A small protein rich in cysteines and charged residues poses a mixed chemical problem: a binder has to cover nonpolar side chains while accommodating the acids, bases and exposed backbone around them. The target here was such a protein, a B box-type domain-containing protein from Thermoprotei (possibly a single domain of it), and the binder was a nanobody.

Target sequence: MYCEICGKKIRKVKRCKMCGRIVCESDFDEIKKICKICSLTLCELCEKQLAIGYCQRCEKLVCEDCSVKINAGYLCKNCYAYLER

Starting nanobody sequence: QVQLVESGGGLVQPGGSLRLSCVASGFTYEPGYRTVYGWFRQAPGKEREGLSLIVGERRPRTSYSDSVKGRFTISRDNAKNTVYLQMNSLKPEDTAVYYCVAFRVKRPDIYTYWGQGTQVTVSS

In silico complex, binder last:
């Protein structure tokens, strides 16, 4: 069985609970129990869903639920609320 | 076309420092994609090992493996489309071929691109 991130042969299987990929130990975040790619690309507001883009104002990674779509980009809900005032 | 080109490898004494560079090209902006860059290495007779990852441009997020944390620093120069690995306090066990990698992430898909590698040798 091969790691779906780095391609090396796996002796101890890790499954990312976020994306479902089978990964090796070196590509796995043991604290969050997800692969390191998912861990690094989580929404920075909720940390429960993968980001879909960056906030155009603060540059945080944001998921669909924590963002508002504007033109062809996104604002996080915090920045949207700030600019609405 | 996507391309990653590493440079900066070479021979260095134990305790020394080296900075690797990875020039990325062909990665155009697309809504919904995020590109995670990283460094991996493979020593003779050993399996490939992930070292560090970076995502983001002006506000980057990083991660490190325990084996290099505190000694290696990943960074990015967005104007040059270049990712760096600063390697300090080098040890003979750091001898390996170092690979630049890019992961283009669009949930649920990840597309992976590897450089050809650059040799680092730490020896007296």
């Amino acid at each position: 069985m091969y790691c779906e991130i780095c391609g090396k042969k796996i002796r101890k299987v890790k499954r990312c609970k976020m994306c479902g990929r089978i990964v090796c130990e070196s590509d796995f975040d043991e604290i969050k129990k997800i692969c390191k790619i998912c861990s690094l690309t989580l929404c920075e507001l909720c940390e429960k869903q993968l980001a879909i883009g960056y906030c155009q104002r603060c540059e945080k990674l944001v998921c669909e639920d924590c963002s508002v779509k504007i033109n062809a980009g996104y604002l996080c809900k915090n920045c949207y609320a700030y600019l609405e005032r | 076309q996507v391309q990653l080109v590493e440079s900066g490898g070479g021979l260095v004494q134990p305790g020394g420092s080296l900075r690797l560079s990875c020039v990325a090209s062909g990665f155009t902006y697309e809504p919904g994609y995020r590109t995670v860059y990283g460094w991996f290495r493979q020593a003779p007779g050993k399996e490939r090992e992930g070292l560090s990852l970076i995502v983001g441009e002006r506000r980057p997020r990083t991660s490190y493996s325990d084996s290099v944390k505190g000694r290696f620093t990943i960074s990015r120069d967005n104007a040059k489309n270049t990712v760096y690995l600063q390697m300090n306090s080098l040890k003979p066990e750091d001898t390996a071929v170092y690979y630049c990698v890019a992961f283009r992430v669009k949930r649920p898909d990840i597309y992976t691109y590897w450089g050809q590698g650059t040799q680092v040798t730490v020896s007296s």

All structures were computed, and outcomes reflect predicted interface scores, not measured affinities. Each variant was compared with the parent sequence, meaning the best design up to that point. All mutations were in the binder, which is numbered sequentially, not by an antibody scheme.

## Variant 1: p.Val55Lys

The CDR2 mutation p.Val55Lys scored far below the parent sequence and was discarded. Val55 had rested against target Leu40, whereas the lysine could not be placed reliably. A long, charged side chain probably suited this nonpolar spot poorly.

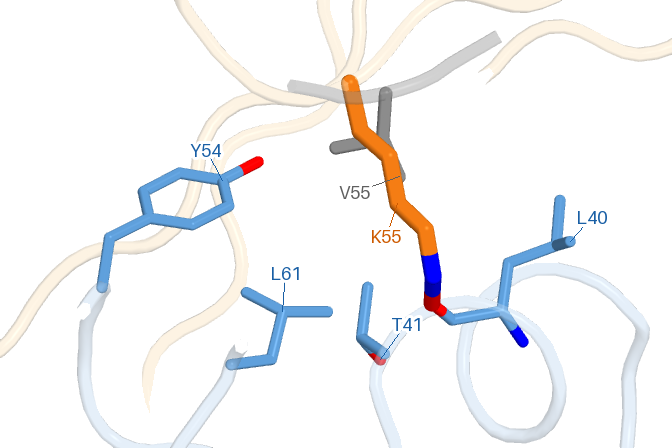
Close-up of p.Val55Lys, with the old side chain in gray, the new one in orange, and target Leu40, Thr41, Tyr54 and Leu61 in blue. Only one of the repeated predictions is pictured each time, with dashes for its possible hydrogen bonds; the text goes by what most predictions agree on, which may be fewer bonds.

## Variant 2: p.Arg61Thr

With p.Arg61Thr, also in CDR2, the modelled interface deteriorated sharply. Arg61 had hydrogen-bonded to the backbone of target Leu40 and lain against both Leu40 and Glu44. Threonine only grazed Leu40, apparently too short to do either job, and arginine was kept.

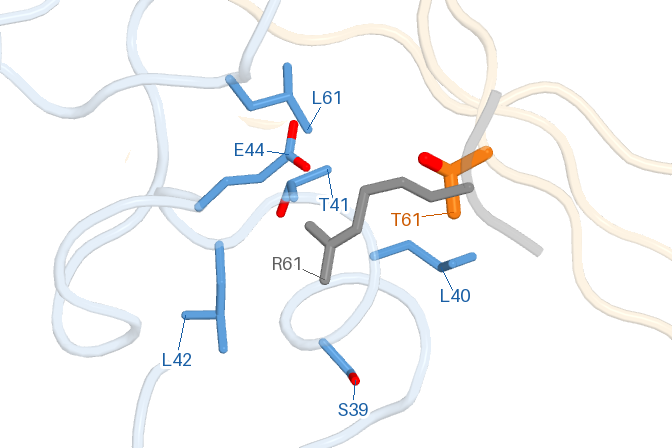
The p.Arg61Thr site with target Leu40, Glu44 and their neighbors.

## Variant 3: p.Pro108Ile

The predicted effect of p.Pro108Ile in CDR3 was positive, and this variant became the parent sequence. Isoleucine preserved the backbone hydrogen bond to target Arg21 and added contacts with Cys19 and Leu50, although binder Arg107 lost its own contact with Leu50. The extra nonpolar coverage may explain the gain.

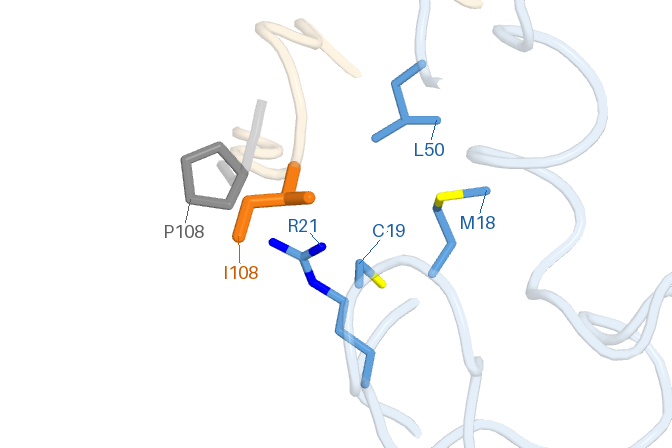
Mutation p.Pro108Ile beside target Met18, Cys19, Arg21 and Leu50.

## Variant 4: p.Arg34Val

In CDR1, p.Arg34Val scored above the parent sequence and was carried forward. Arginine had hydrogen-bonded to the target backbone at Ala51 and Ile52 and touched Ile52, Tyr54 and Leu61. Valine settled among target Thr41, Ala51, Tyr54 and Leu61, while binder Gly32 gained a backbone-to-backbone hydrogen bond with Ile52.

A compact side chain plausibly fitted this largely nonpolar patch and let the two backbones pair. The gain came despite lost contacts from binder Phe40 to target Asp27 and from binder Ile108 to target Leu50.

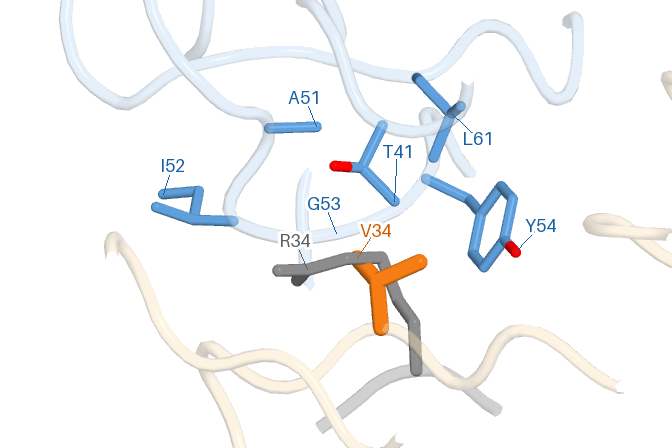
Target Thr41, Ala51, Ile52, Tyr54 and Leu61 around p.Arg34Val.

## Variant 5: p.Thr112Ser

The CDR3 mutation p.Thr112Ser scored level with the parent sequence and was not adopted. Neither residue engaged the target consistently, so removing a methyl group presumably mattered little.

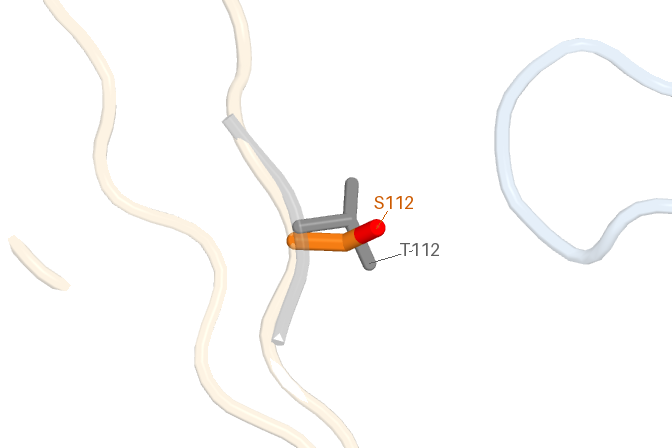
The p.Thr112Ser site, with no target residue near enough to draw.

## Variant 6: p.Val55Phe

Introducing p.Val55Phe was expected to hurt, and valine stayed. Phenylalanine still met target Leu40, but binder Leu53 lost its contacts with target Ile37 and Leu40. New contacts elsewhere, including binder Pro31 with target Tyr74, did not compensate. Together with the lysine result, this suggested that position 55 had room only for a small side chain.

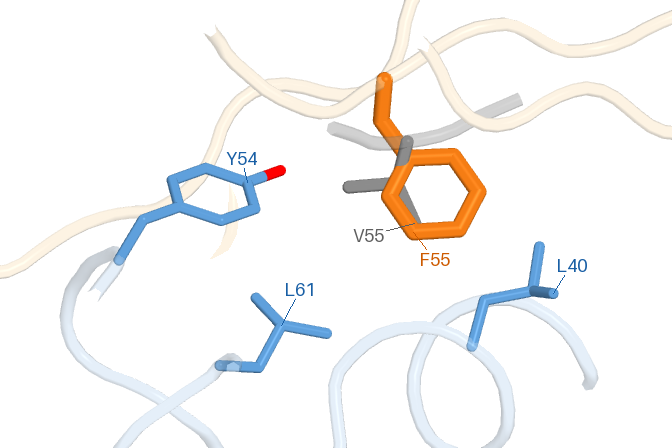
Mutation p.Val55Phe with target Leu40, Tyr54 and Leu61.

## Variant 7: p.Arg58Asn

The predicted effect of p.Arg58Asn in CDR2 was neutral, leaving the parent sequence in place. Arginine had formed a salt bridge and a backbone hydrogen bond with target Glu59. Asparagine stayed against Glu59 and hydrogen-bonded to it, so an uncharged polar partner appeared sufficient.

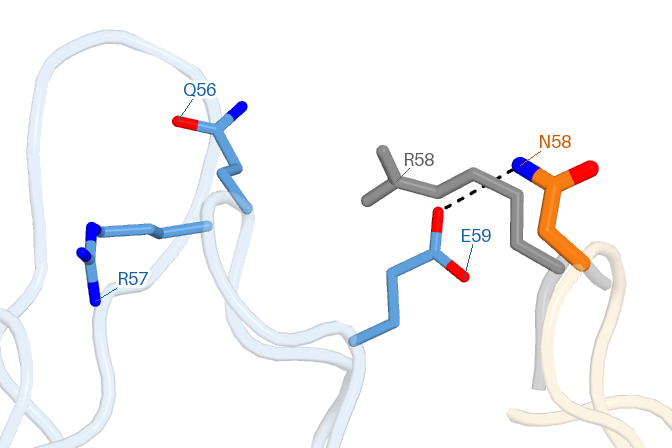
Target Gln56, Arg57 and Glu59 near p.Arg58Asn.

## Variant 8: p.Phe103Val

The modelled interface deteriorated with p.Phe103Val in CDR3, which was rejected. The aromatic ring had spanned target Ile5 and Ile37, whereas valine reached only Ile37. Binder Val34 also lost contact with target Tyr54. Hydrophobicity alone seemed inadequate without the reach to cover both isoleucines.

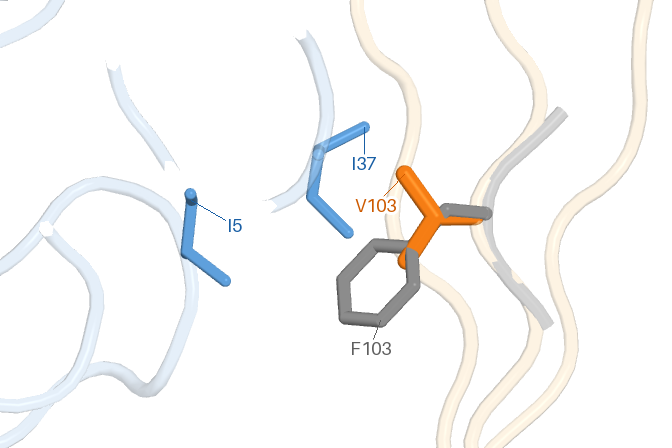
Mutation p.Phe103Val alongside target Ile5 and Ile37.

## Variant 9: p.Tyr33Asn and p.Ile108Tyr

Combining p.Tyr33Asn in CDR1 with p.Ile108Tyr left the prediction essentially unchanged, and neither was kept. Either residue at position 33 only brushed target Ile52. Tyr108 exchanged the contact with target Cys19 for Met18 and Leu50 while retaining the backbone bond to Arg21. This may have been an even trade, but the two mutations were not separated.

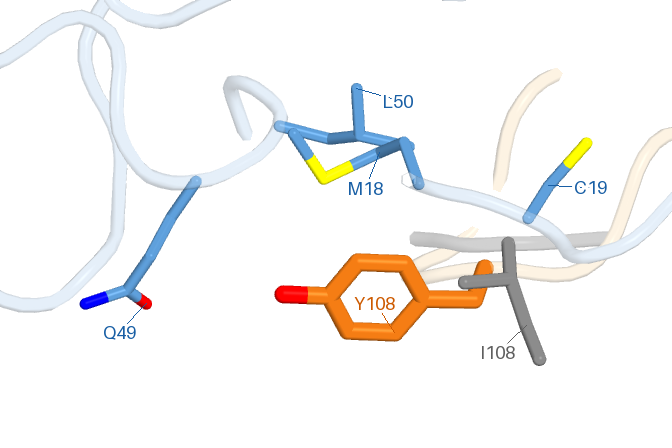
The p.Ile108Tyr site with target Met18, Cys19, Gln49 and Leu50.

## Variant 10: p.Glu57Arg and p.Arg61Tyr

The CDR2 pair p.Glu57Arg and p.Arg61Tyr had a strongly negative predicted effect and was dropped. Arg57 replaced a like-charge approach to target Glu59 with a salt bridge. Tyr61 hydrogen-bonded to target Glu44 but gave up arginine's contacts with Leu40 and Leu61, including the bond to the Leu40 backbone. Binder Arg59 also lost its salt bridge to Glu44. In light of p.Arg61Thr, removal of Arg61 was the likelier cause, though it was not isolated here.

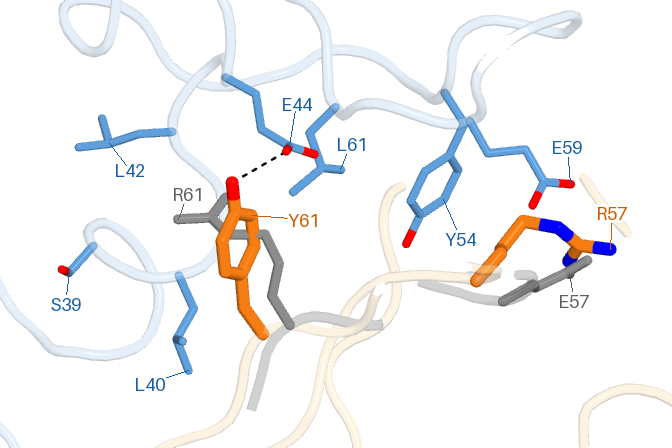
Mutations p.Arg61Tyr and p.Glu57Arg among target Leu40, Glu44, Tyr54, Glu59 and Leu61.

## Variant 11: p.Val36Leu and p.Phe103Val

Together, p.Val36Leu in CDR1 and p.Phe103Val scored far below the parent sequence, which was retained. Leu36 added target Leu40 and Thr41 to the existing Ile37 contact, while Val103 again lost Ile5. Contacts from binder Val34 to target Tyr54 and from binder Arg61 to target Leu61 also disappeared. Since the decline exceeded that of p.Phe103Val alone, leucine probably added harm in this setting, perhaps through crowding.

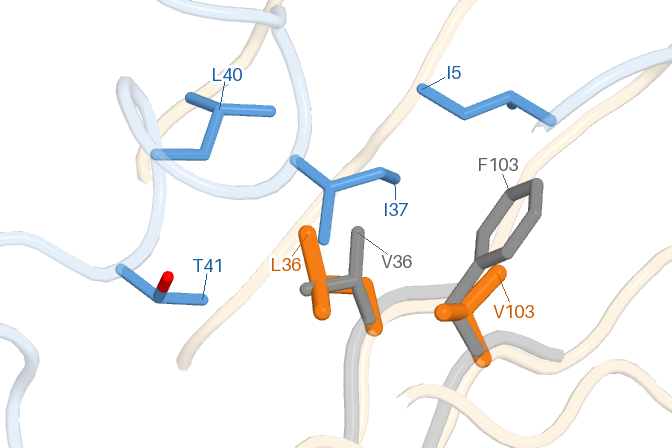
Target Ile5, Ile37, Leu40 and Thr41 with p.Val36Leu and p.Phe103Val.

## Variant 12: p.Ile110Phe

In CDR3, p.Ile110Phe was expected neither to help nor to hurt, and isoleucine remained. Both side chains lay against target Arg21 and Ile37, suggesting that either hydrophobic shape could serve. Nearby CDR3 residues gained contacts with target Leu50 and Ile52, while binder Leu53 lost one with Ile37.

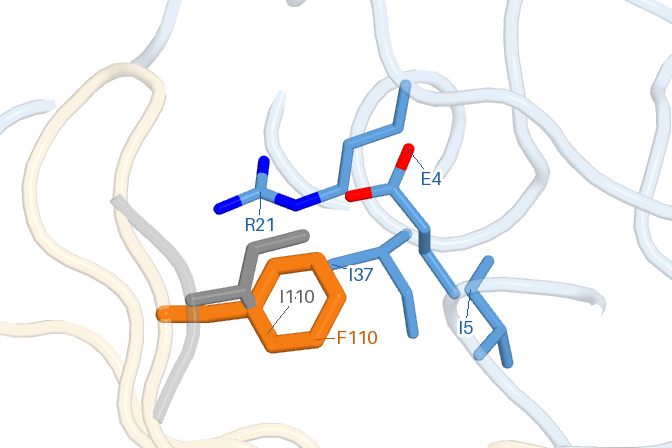
Mutation p.Ile110Phe near target Glu4, Ile5, Arg21 and Ile37.

## Variant 13: p.Asp109Gly

The predicted effect of p.Asp109Gly in CDR3 was negative, so it was set aside. Both residues made only marginal contact with target Arg21, which did not explain the result. Among other shifts, binder Ile110 gained a backbone hydrogen bond to Arg21, and binder Arg61 lost its packing against target Glu44. Glycine may have made the loop too flexible.

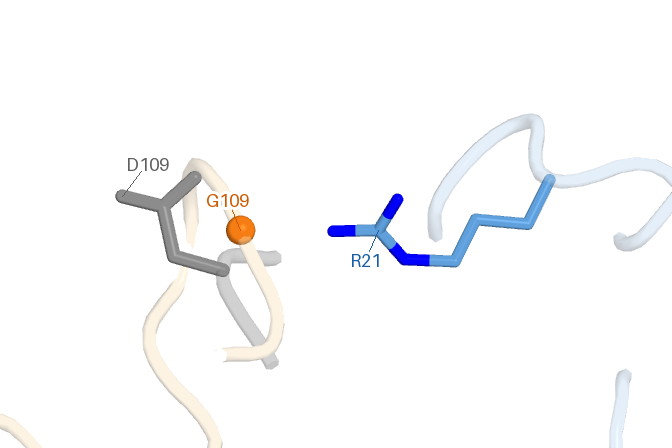
The p.Asp109Gly site and target Arg21.

## Variant 14: p.Asp109Asn

With p.Asp109Asn, the modelled interface held steady, and the parent sequence stood. Asparagine likewise scarcely reached target Arg21. The negative charge thus seemed dispensable, consistent with glycine having acted through the backbone.

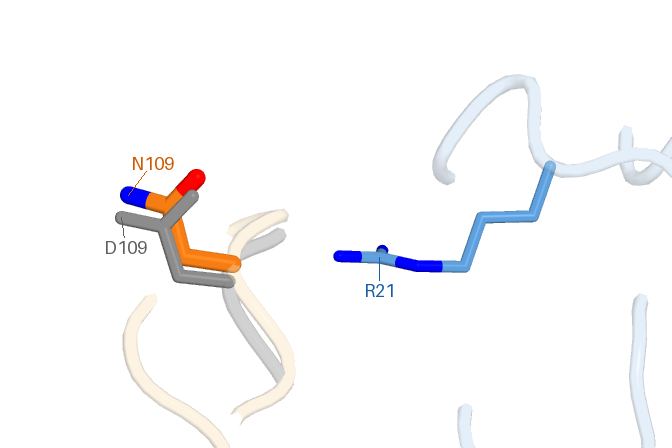
Target Arg21 beside p.Asp109Asn.

## Variant 15: p.Glu57Arg and p.Ile108Pro

The variant carrying p.Glu57Arg and p.Ile108Pro scored about the same as the parent sequence and went no further. Arg57 again formed a salt bridge with target Glu59 and touched Tyr54. Proline kept the backbone bond to target Arg21 but lost Cys19. Because isoleucine had earlier outscored proline, a gain at position 57 may have offset a loss at 108, although p.Glu57Arg was never tested alone.

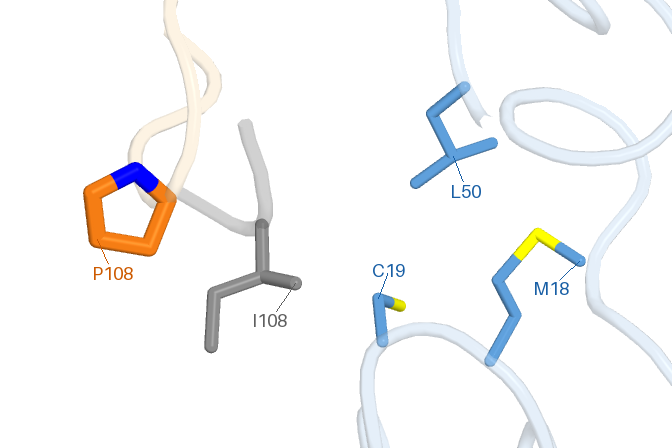
Mutation p.Ile108Pro with target Met18, Cys19 and Leu50.

## Variant 16: p.Arg107Leu and p.Ile108Thr

With p.Arg107Leu and p.Ile108Thr together in CDR3, the modelled interface improved, and both entered the parent sequence. Leu107 gave up a salt bridge with target Glu64 and only skimmed Leu50, Ala51 and Ile52. Thr108, branched like isoleucine, preserved the contact with target Cys19 and the backbone bond to Arg21. These contacts did not account for the gain, and neither mutation could be credited individually.

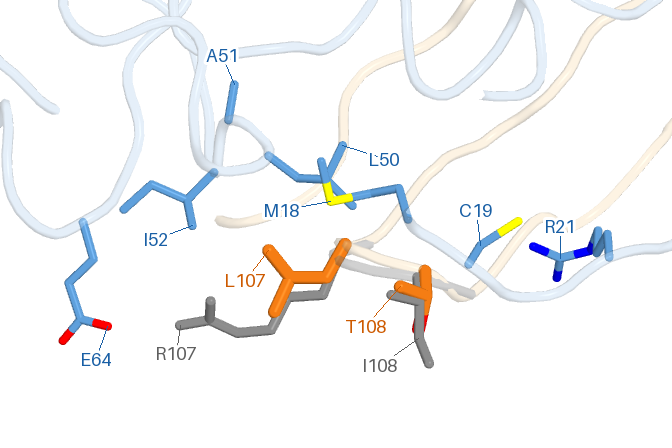
Mutations p.Ile108Thr and p.Arg107Leu with target Cys19, Arg21, Leu50, Ala51, Ile52 and Glu64.

## Variant 17: p.Thr35Ala

The CDR1 mutation p.Thr35Ala had no clear predicted effect and was not retained. Threonine had made no stable target contact, and alanine came just within reach of target Tyr54, suggesting a peripheral role.

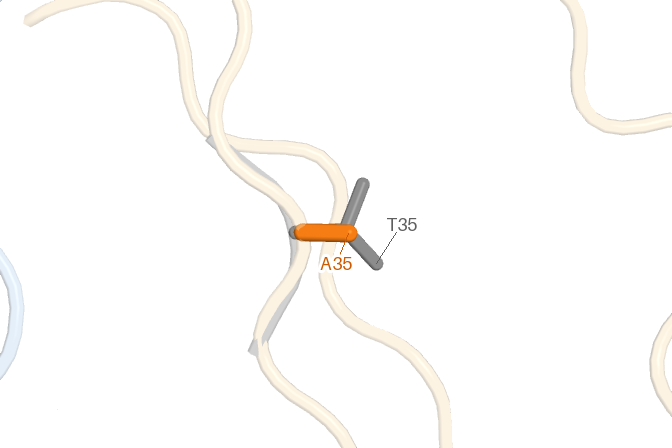
The p.Thr35Ala site, where no target residue was close enough to be shown.

## The resulting design and the target's preferences

Variant 16 was the best design overall, differing from the start by p.Arg34Val, p.Arg107Leu and p.Pro108Thr. It scored far above the starting nanobody, and its interface was predicted with confidence.

Final nanobody sequence: QVQLVESGGGLVQPGGSLRLSCVASGFTYEPGYVTVYGWFRQAPGKEREGLSLIVGERRPRTSYSDSVKGRFTISRDNAKNTVYLQMNSLKPEDTAVYYCVAFRVKLTDIYTYWGQGTQVTVSS

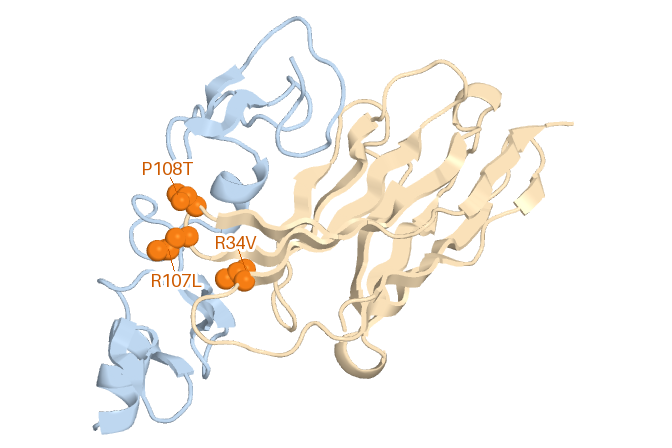
The whole final complex, with the target in pale blue, the binder in pale orange and side chains that differ from the start as orange spheres.

The predictions favored nonpolar side chains sized to their sites. Compact binder Val34 suited target Thr41, Tyr54 and Leu61, and binder Val55 suited target Leu40. The larger Phe103 bridged target Ile5 and Ile37, while isoleucine or phenylalanine at 110 covered target Arg21 and Ile37. Among polar residues, the clearest preference was for binder Arg61, which reached both the Leu40 backbone and Glu44 of the target. Backbone hydrogen bonds from binder positions 32, 56 and 108 complemented these contacts, and Leu107 with Thr108 was favored as a pair.

The predictions argued against charge or bulk at binder position 55, replacing Arg61, shrinking Phe103 (especially alongside a larger residue at 36) and placing glycine at 109. Salt bridges alone were a poor guide, since those from binder Arg58 and Arg107 could be lost in variants that matched or outscored the parent sequence.